# Editing a minibinder against a WhiB family transcriptional regulator

The starting design was a 63-residue, three-helix minibinder, modelled with all three helices touching its target, a WhiB family transcriptional regulator.

Target sequence: MSNPYSLPLPEPESWTNQAKCGQRYYDEVDKNYKNVYDPDLWFPPRDKALYKPIADKAKAICFGKDGKGECPVRMQCLMFADAEDEVHGIWGGMSHRERNALKRKAKKSGTTLEELAKKASRQP

Starting design: HLSEKEKLELAIEKIKEEVKKLKKKDDVLDVVLRVLKEYNVVSNIPTIHAIKKMMEKEWDKSQ

Modelled complex:
């Protein structure tokens, strides 16, 4: 239940609990859960020199090129970002520019963003 | 030793206080990321987005 004297806690959809970017481990020394991956990787700085190396790490994780498998909710994540028209960050392994380019391609080809995004996953 | 919920609650309150002081809505995300890390709040990208959206609304109200 939300605290009546403060903002309610966010209640994202249940699929978000399966996202690789939210994987956690228990640190026995600190007695705390910690993120396996630094969430900042998915929000690279806008500086062109810094952007690509950071963004590439996040994309690789989403697509499973880190050897730990593709994010099981990568498509839900991508479609969520599309529905929200999210500009910042890496979603489902794609930047805003990449997502929009794929949307334009889908429209020209008479198909959907989801269909083309599935093909991109199969072509890593 | 704080629970994950307690850490999130404290972080949300801190973010809200800092967001009120921001001059630009575009800076909300940076505050969210920094404070969540400061409070050791384990999160994922969609949840961070939800917090950002909530705080952007708080920023709008403070104008």
């Amino acid at each position: 239940m939300s605290n009546p004297y403060s903002l309610p806690l966010p209640e994202p959809e249940s699929w978000t609990n399966q996202a690789k970017c939210g994987q956690r481990y228990y640190d026995e020394v600190d007695k705390n859960y910690k993120n396996v991956y630094d969430p900042d990787l998915w929000f690279p700085p806008r500086d062109k020199a810094l952007y690509k190396p950071i963004a590439d790490k996040a994309k690789a994780i989403c697509f499973g090129k880190d050897g730990k498998g593709e994010c099981p909710v990568r498509m839900q994540c991508l479609m969520f970002a599309d529905a929200e028209d999210e500009v910042h960050g890496i979603w489902g392994g794609m930047s805003h520019r990449e997502r929009n380019a794929l949307k334009r391609k889908a429209k020209k080809s008479g198909t959907t963003l989801e269909e083309l995004a599935k093909k991109a996953s199969r072509q890593p | 030793h704080l629970s994950e919920k307690e850490k999130l609650e404290l972080a949300i309150e801190k973010i809200k206080e800092e967001v009120k002081k921001l001059k630009k809505k575009d800076d909300v995300l940076d505050v969210v990321l920094r404070v969540l890390k400061e409070y050791n709040v384990v999160s994922n990208i969609p949840t961070i987005h939800a917090i950002k959206k909530m705080m952007e609304k708080e920023w709008d109200k403070s104008q």

Helix 1 lay along the target's N-terminal loop at L7 and L9, while helix 2 faced target F43 and the acidic pair D38 and D40. The following binder loop ran beside a target strand ending at N35. Helix 3 began against a hydrophobic patch formed by target W15, C21, W42, F43 and W91.

All structures and effects on binding were computed, and none was measured. Each mutant was compared with the baseline, the best design up to that point, and its edits were carried forward only if it ranked higher.

(1) S43→G removed the side chain of a binder loop residue whose backbone hydrogen-bonded to target N35. The mutant scored below the baseline. The bond disappeared, and neighboring binder V42 left target R24, Y33 and K34, although new polar contacts formed with R24. Glycine's flexibility probably let the loop slip from the strand.

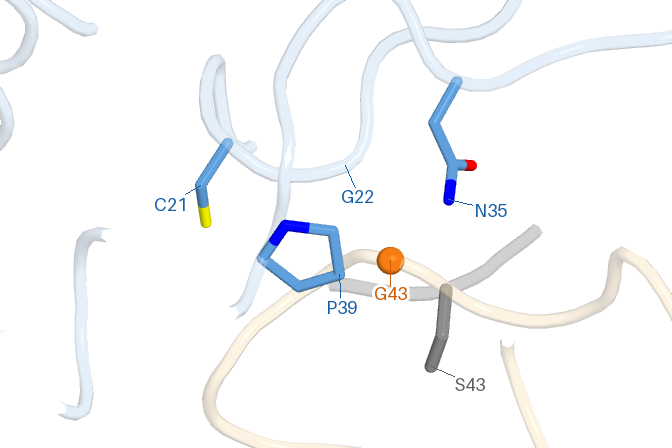
S43→G near target C21, G22, N35 and P39, with the old side chain in gray, the new residue in orange and target residues in blue. Dashes in these pictures mark polar contacts in a single prediction; the text counts only contacts that most of the models share.

(2) L8→K placed a charge in helix 1, where leucine had rested on target L9. The ranking was essentially unchanged. The lysine only grazed target P10, while binder M54 gained contact with that proline, perhaps offsetting the lost packing.

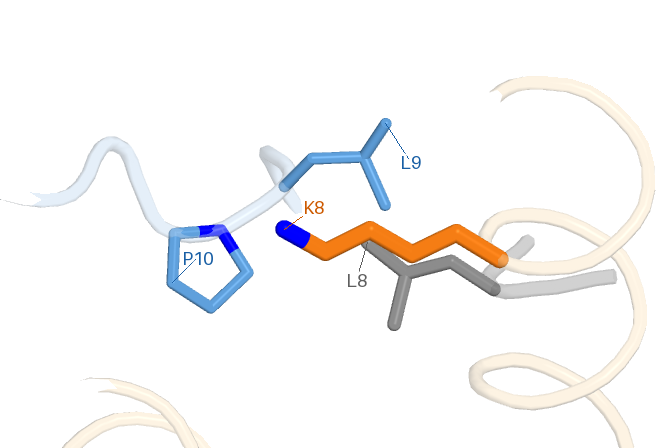
L8→K beside target L9 and P10.

(3) K16→M replaced a helix 1 lysine that lay against target L7. Predicted binding stayed about the same. Methionine touched target Y5 instead, apparently trading one nonpolar contact for another of similar value.

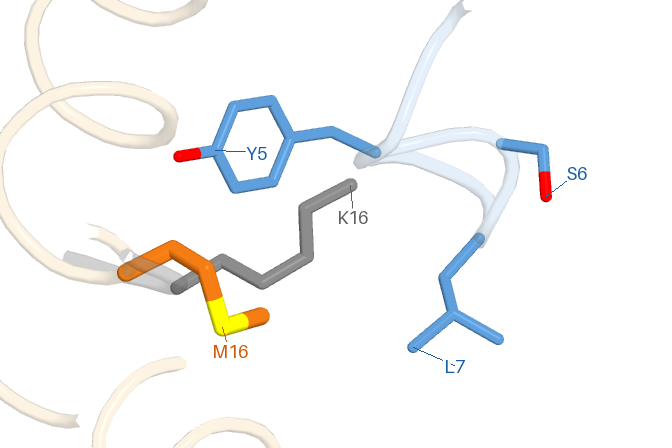
K16→M with target Y5, S6 and L7.

(4) E13→M/L29→I/I45→F altered each helix. Binder E13 had skimmed target S6 and L7, L29 had touched F43, and I45 had sat among C21, P39, W42, F43 and W91. This mutant ranked far lower. M13 reached target Y5, I29 kept F43, and F45 kept all its partners but P39. Binder K7 and V42 lost contacts along the target strand. A bulky ring at 45 may have displaced the binder, though its effect was not isolated.

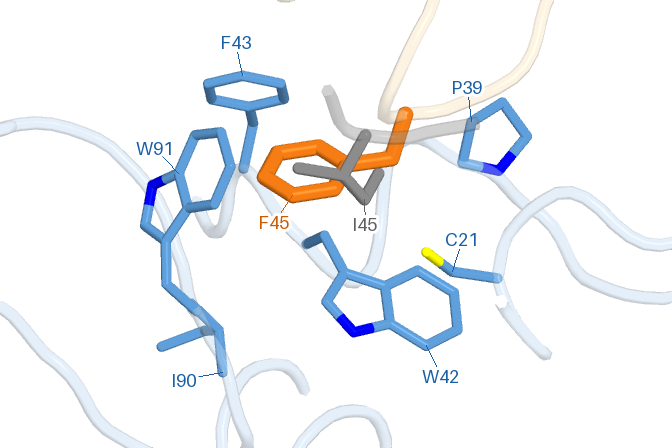
I45→F among target C21, P39, W42, F43, I90 and W91.

(5) I12→V shortened a helix 1 side chain in contact with target L7. It scored about level with the baseline. Valine merely brushed target L9, suggesting that this residue's contact with L7 had contributed little.

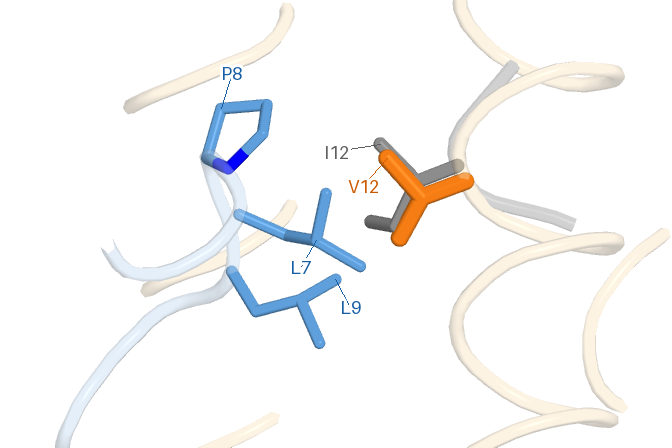
I12→V beside target L7, P8 and L9.

(6) L29→A/L33→I/I48→M changed three binder residues surrounding target F43, with I48 also touching P39. The combination was predicted to impair binding severely. The binder could no longer be placed reliably, so no new contacts could be read. Disturbed packing around F43 was a plausible cause, but no single edit could be blamed.

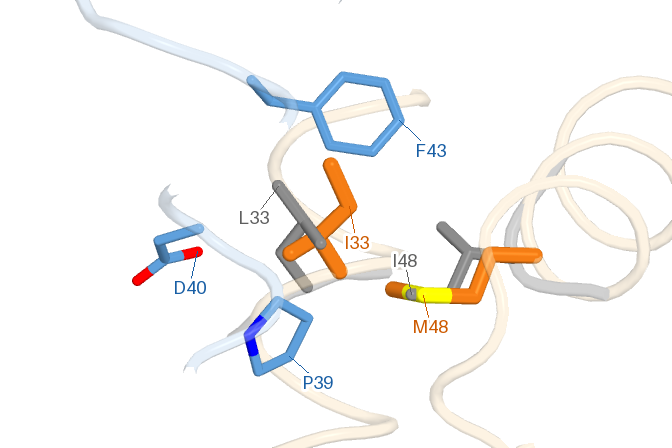
I48→M and L33→I near target P39, D40 and F43.

(7) V42→Y enlarged the binder loop residue that rested on target R24, Y33, K34 and N35. The mutant fell far below the baseline. Tyrosine lay against target P39 and hydrogen-bonded to D40, with its backbone bonding to R24. Binder N40 gained hydrogen bonds, but S43 lost its bond to target N35, and N44 left C21. The ring seemed too large for valine's site, forcing the loop to rearrange.

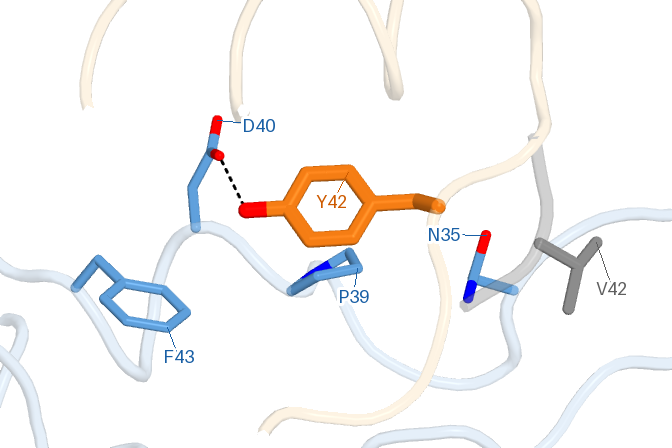
V42→Y with target N35, P39, D40 and F43, the old binder superimposed on the new pose.

(8) E9→D/L29→H/K37→R changed binder residues that had, respectively, touched target L9, touched F43, and formed salt bridges with D38 and D40. The edits were predicted to destabilize the complex greatly. No trustworthy binding mode emerged, leaving the cause unresolved. Both charges were conserved, so a polar histidine beside target F43 was one suspect.

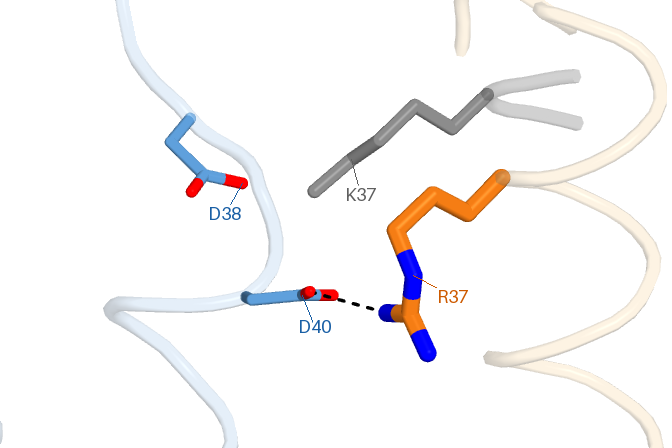
K37→R with target D38 and D40.

(9) E4→H/S43→E/N44→Y affected helix 1 and the binder loop. E4 had touched target Y33, S43 had bonded to N35, and N44 had contacted C21 and bonded to the T16 backbone. The mutant ranked much lower. Its position on the target was uncertain. Larger side chains may have crowded the loop, but there were no dependable contacts to confirm this.

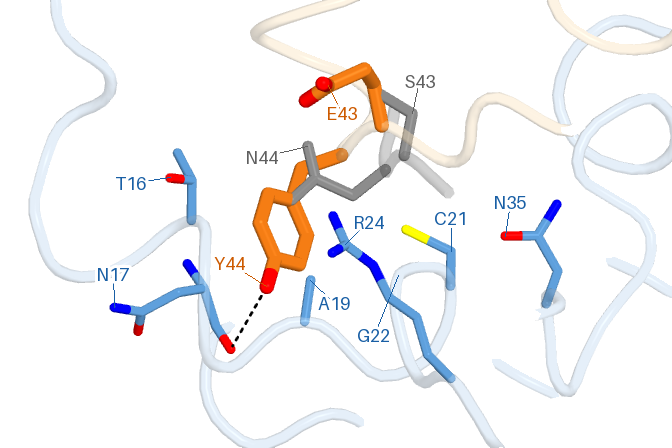
N44→Y and S43→E near target T16, C21, R24 and N35.

(10) L33→F introduced an aromatic ring where helix 2 met target F43. It scored far below the baseline. Phenylalanine kept F43 and added target P39 and D40, but binder K5 and E9 lost target L9, and N44 lost C21. The extra bulk probably shifted the binder, gaining local contacts at the expense of distant ones.

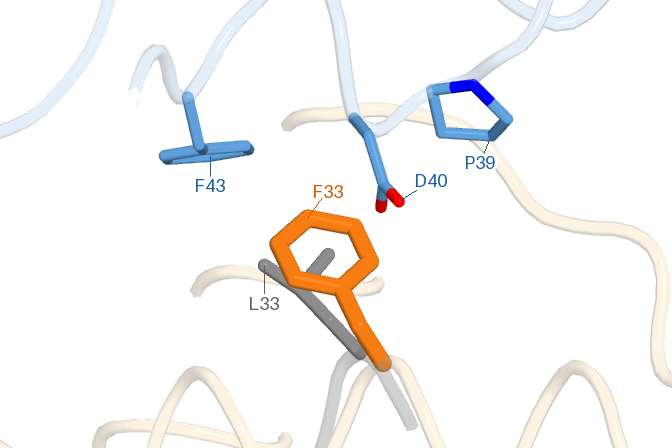
L33→F beside target P39, D40 and F43.

(11) E9→A/I45→V/K52→E trimmed the binder side chains on target L9 and in the hydrophobic patch, and reversed a charge that had paired with target E86. The mutant was predicted to improve binding and became the baseline. A9 touched target Y5, V45 retained C21, W42, F43 and W91, and E52 had no consistent partner. Binder E13 gained hydrogen bonds to the backbone of target S6 and L7. Smaller side chains may have allowed closer seating, although the credit belonged to the set as a whole.

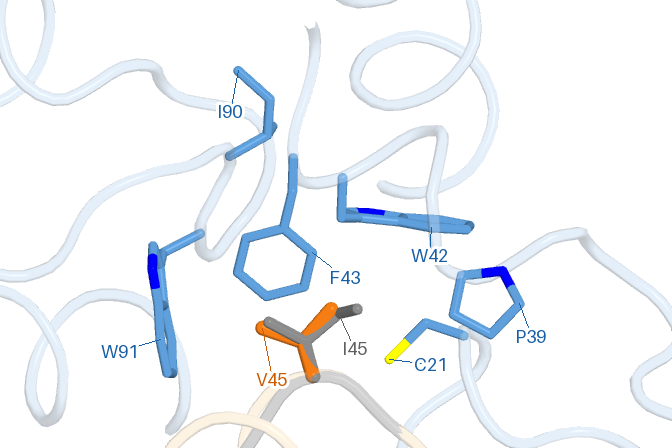
I45→V among target C21, P39, W42, F43, I90 and W91.

(12) A9→I/S43→G/N44→S changed the binder's contacts with target Y5, with N35, and with T16 and C21, respectively. It ranked lower than the new baseline. S44 preserved the bond to target T16, but I9 found no stable contact and G43 lost N35. Binder E13 and K16 also lost hydrogen bonds to target S6, so both the loop and helix 1 may have loosened.

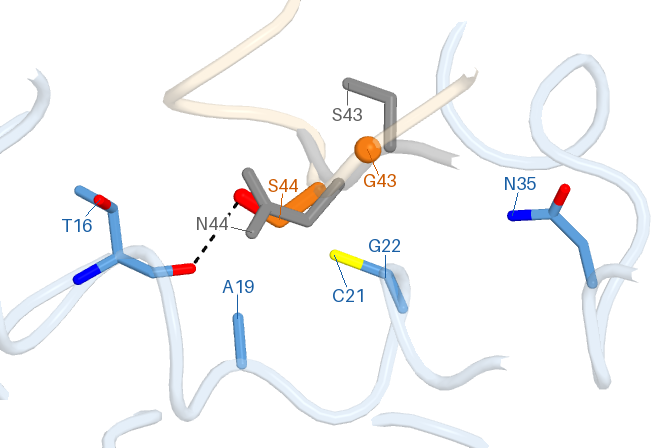
N44→S and S43→G near target T16, A19, C21, G22 and N35.

(13) S43→G was made alone on this baseline, where serine still bonded through its backbone to target N35. The edit was again predicted to impair binding. That bond vanished and binder V42 left target Y33 and K34. New polar contacts from binder E4 and N40 evidently did not compensate, supporting the idea that serine helped hold the loop's shape.

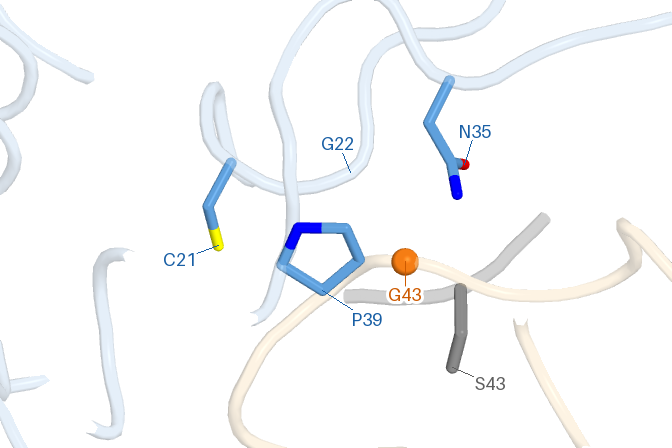
S43→G with target C21, G22, N35 and P39.

(14) I12→L reshaped a helix 1 side chain that by then touched target L7, L9 and P10. The mutant scored above the baseline and replaced it. Leucine contacted only target L9, while binder L29 and E52 both reached target H88, the latter through a hydrogen bond. The local contacts did not explain the gain. Leucine's greater preference for helices, or a small shift of the binder, may have contributed.

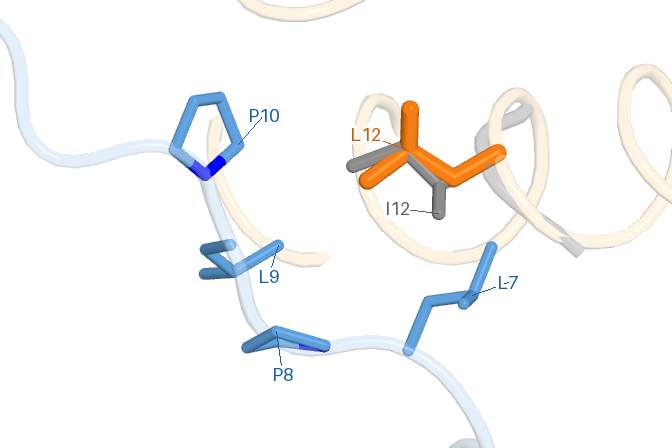
I12→L beside target L7, P8, L9 and P10.

(15) T47→L lengthened a helix 3 residue that had scarcely reached target P10 and P12. The edit was predicted to stabilize the complex and was kept. Leucine settled against both prolines, and binder M54 replaced I51 on target P10. Proline rings offer nonpolar surface, which leucine probably covered better than the short, polar threonine.

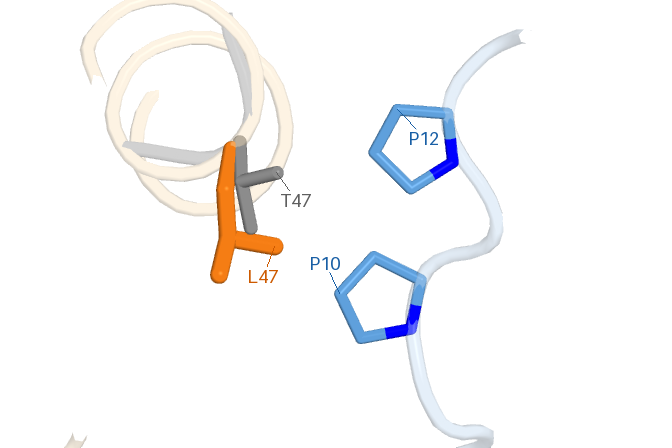
T47→L with target P10 and P12.

(16) K16→R conserved the charge of a binder residue that now hydrogen-bonded to target S6 and lay on L7. The ranking hardly moved. Arginine made the same contacts, so either long, basic side chain appeared adequate.

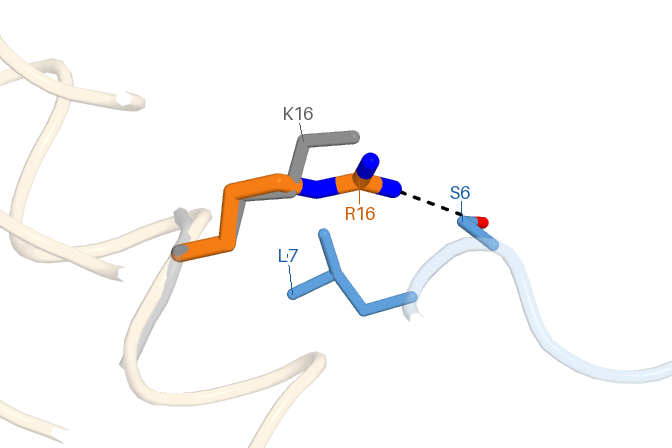
K16→R beside target S6 and L7.

(17) L47→H put a polar ring where the binder's leucine had covered target P10 and P12. This mutant ranked lower. Histidine held P10 but lost P12, consistent with a preference for a nonpolar side chain spanning both prolines.

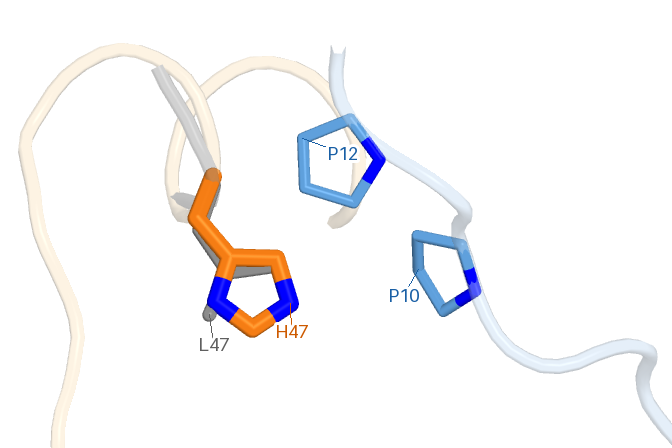
L47→H with target P10 and P12.

(18) L29→I moved the branch point of a helix 2 side chain touching target F43 and H88. It scored on a par with the baseline. Isoleucine kept F43 and lost H88, against which binder E52 now rested. This tolerance suggested that the same edit was not the main problem in mutant 4, although the baseline differed.

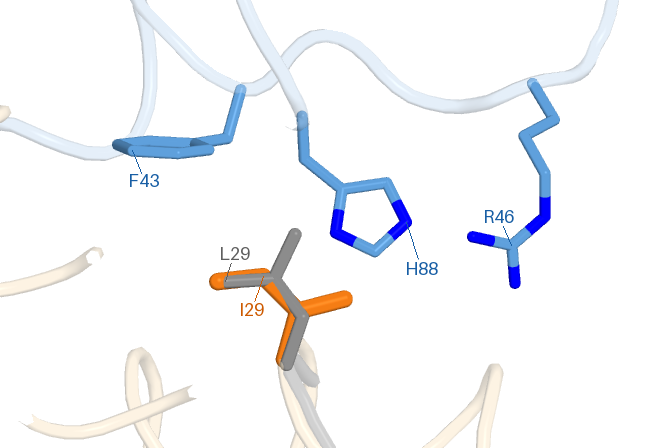
L29→I near target F43, R46 and H88.

(19) K37→H replaced the helix 2 lysine that formed salt bridges with target D38 and D40. Predicted binding was little affected. Histidine hydrogen-bonded to both aspartates, and both it and binder L33 lay against D40, apparently making up for the ion pairs.

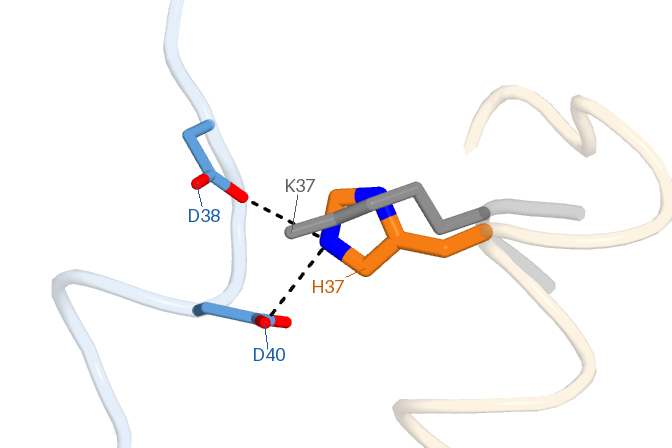
K37→H with target D38 and D40.

The best design overall was mutant 15, which carried E9→A/I12→L/I45→V/T47→L/K52→E. It ranked far above the starting design, and its interface was predicted with confidence.

Final design: HLSEKEKLALALEKIKEEVKKLKKKDDVLDVVLRVLKEYNVVSNVPLIHAIEKMMEKEWDKSQ

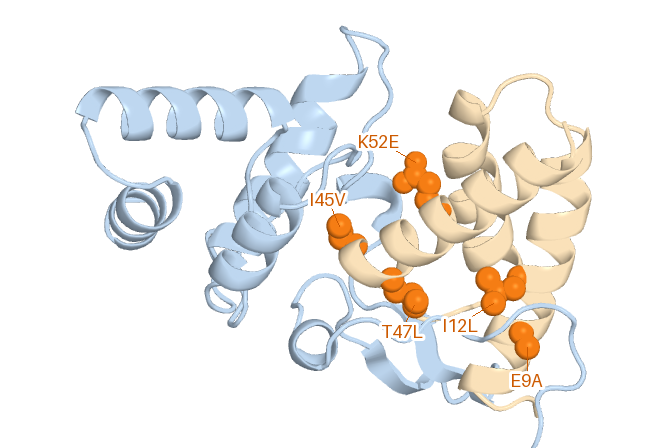
The final complex, with the target in pale blue, the binder in pale orange and side chains that differ from the start as orange spheres.

Against this target, the predictions favored aliphatic side chains of modest size around the aromatic patch. Binder V45 and P46 sat against target W91 and its neighbors, L29, L33 and I48 surrounded target F43, and L47 spanned target P10 and P12. In the binder loop, they favored a compact V42 on the target strand and serine at 43, with its backbone bond to N35. Along the target's N-terminal loop, leucine was preferred at binder position 12, and E13 supplied hydrogen bonds. Binder positions 8 and 16 were tolerant, and either lysine or histidine at 37 served the target's acidic pair.

The predictions disfavored aromatic rings at binder positions 33 and 42, glycine at 43 and histidine at 47. Phenylalanine at 45, alanine or histidine at 29, and larger residues at 43 and 44 also scored poorly, but only in combined edits, so the case for avoiding them was less certain.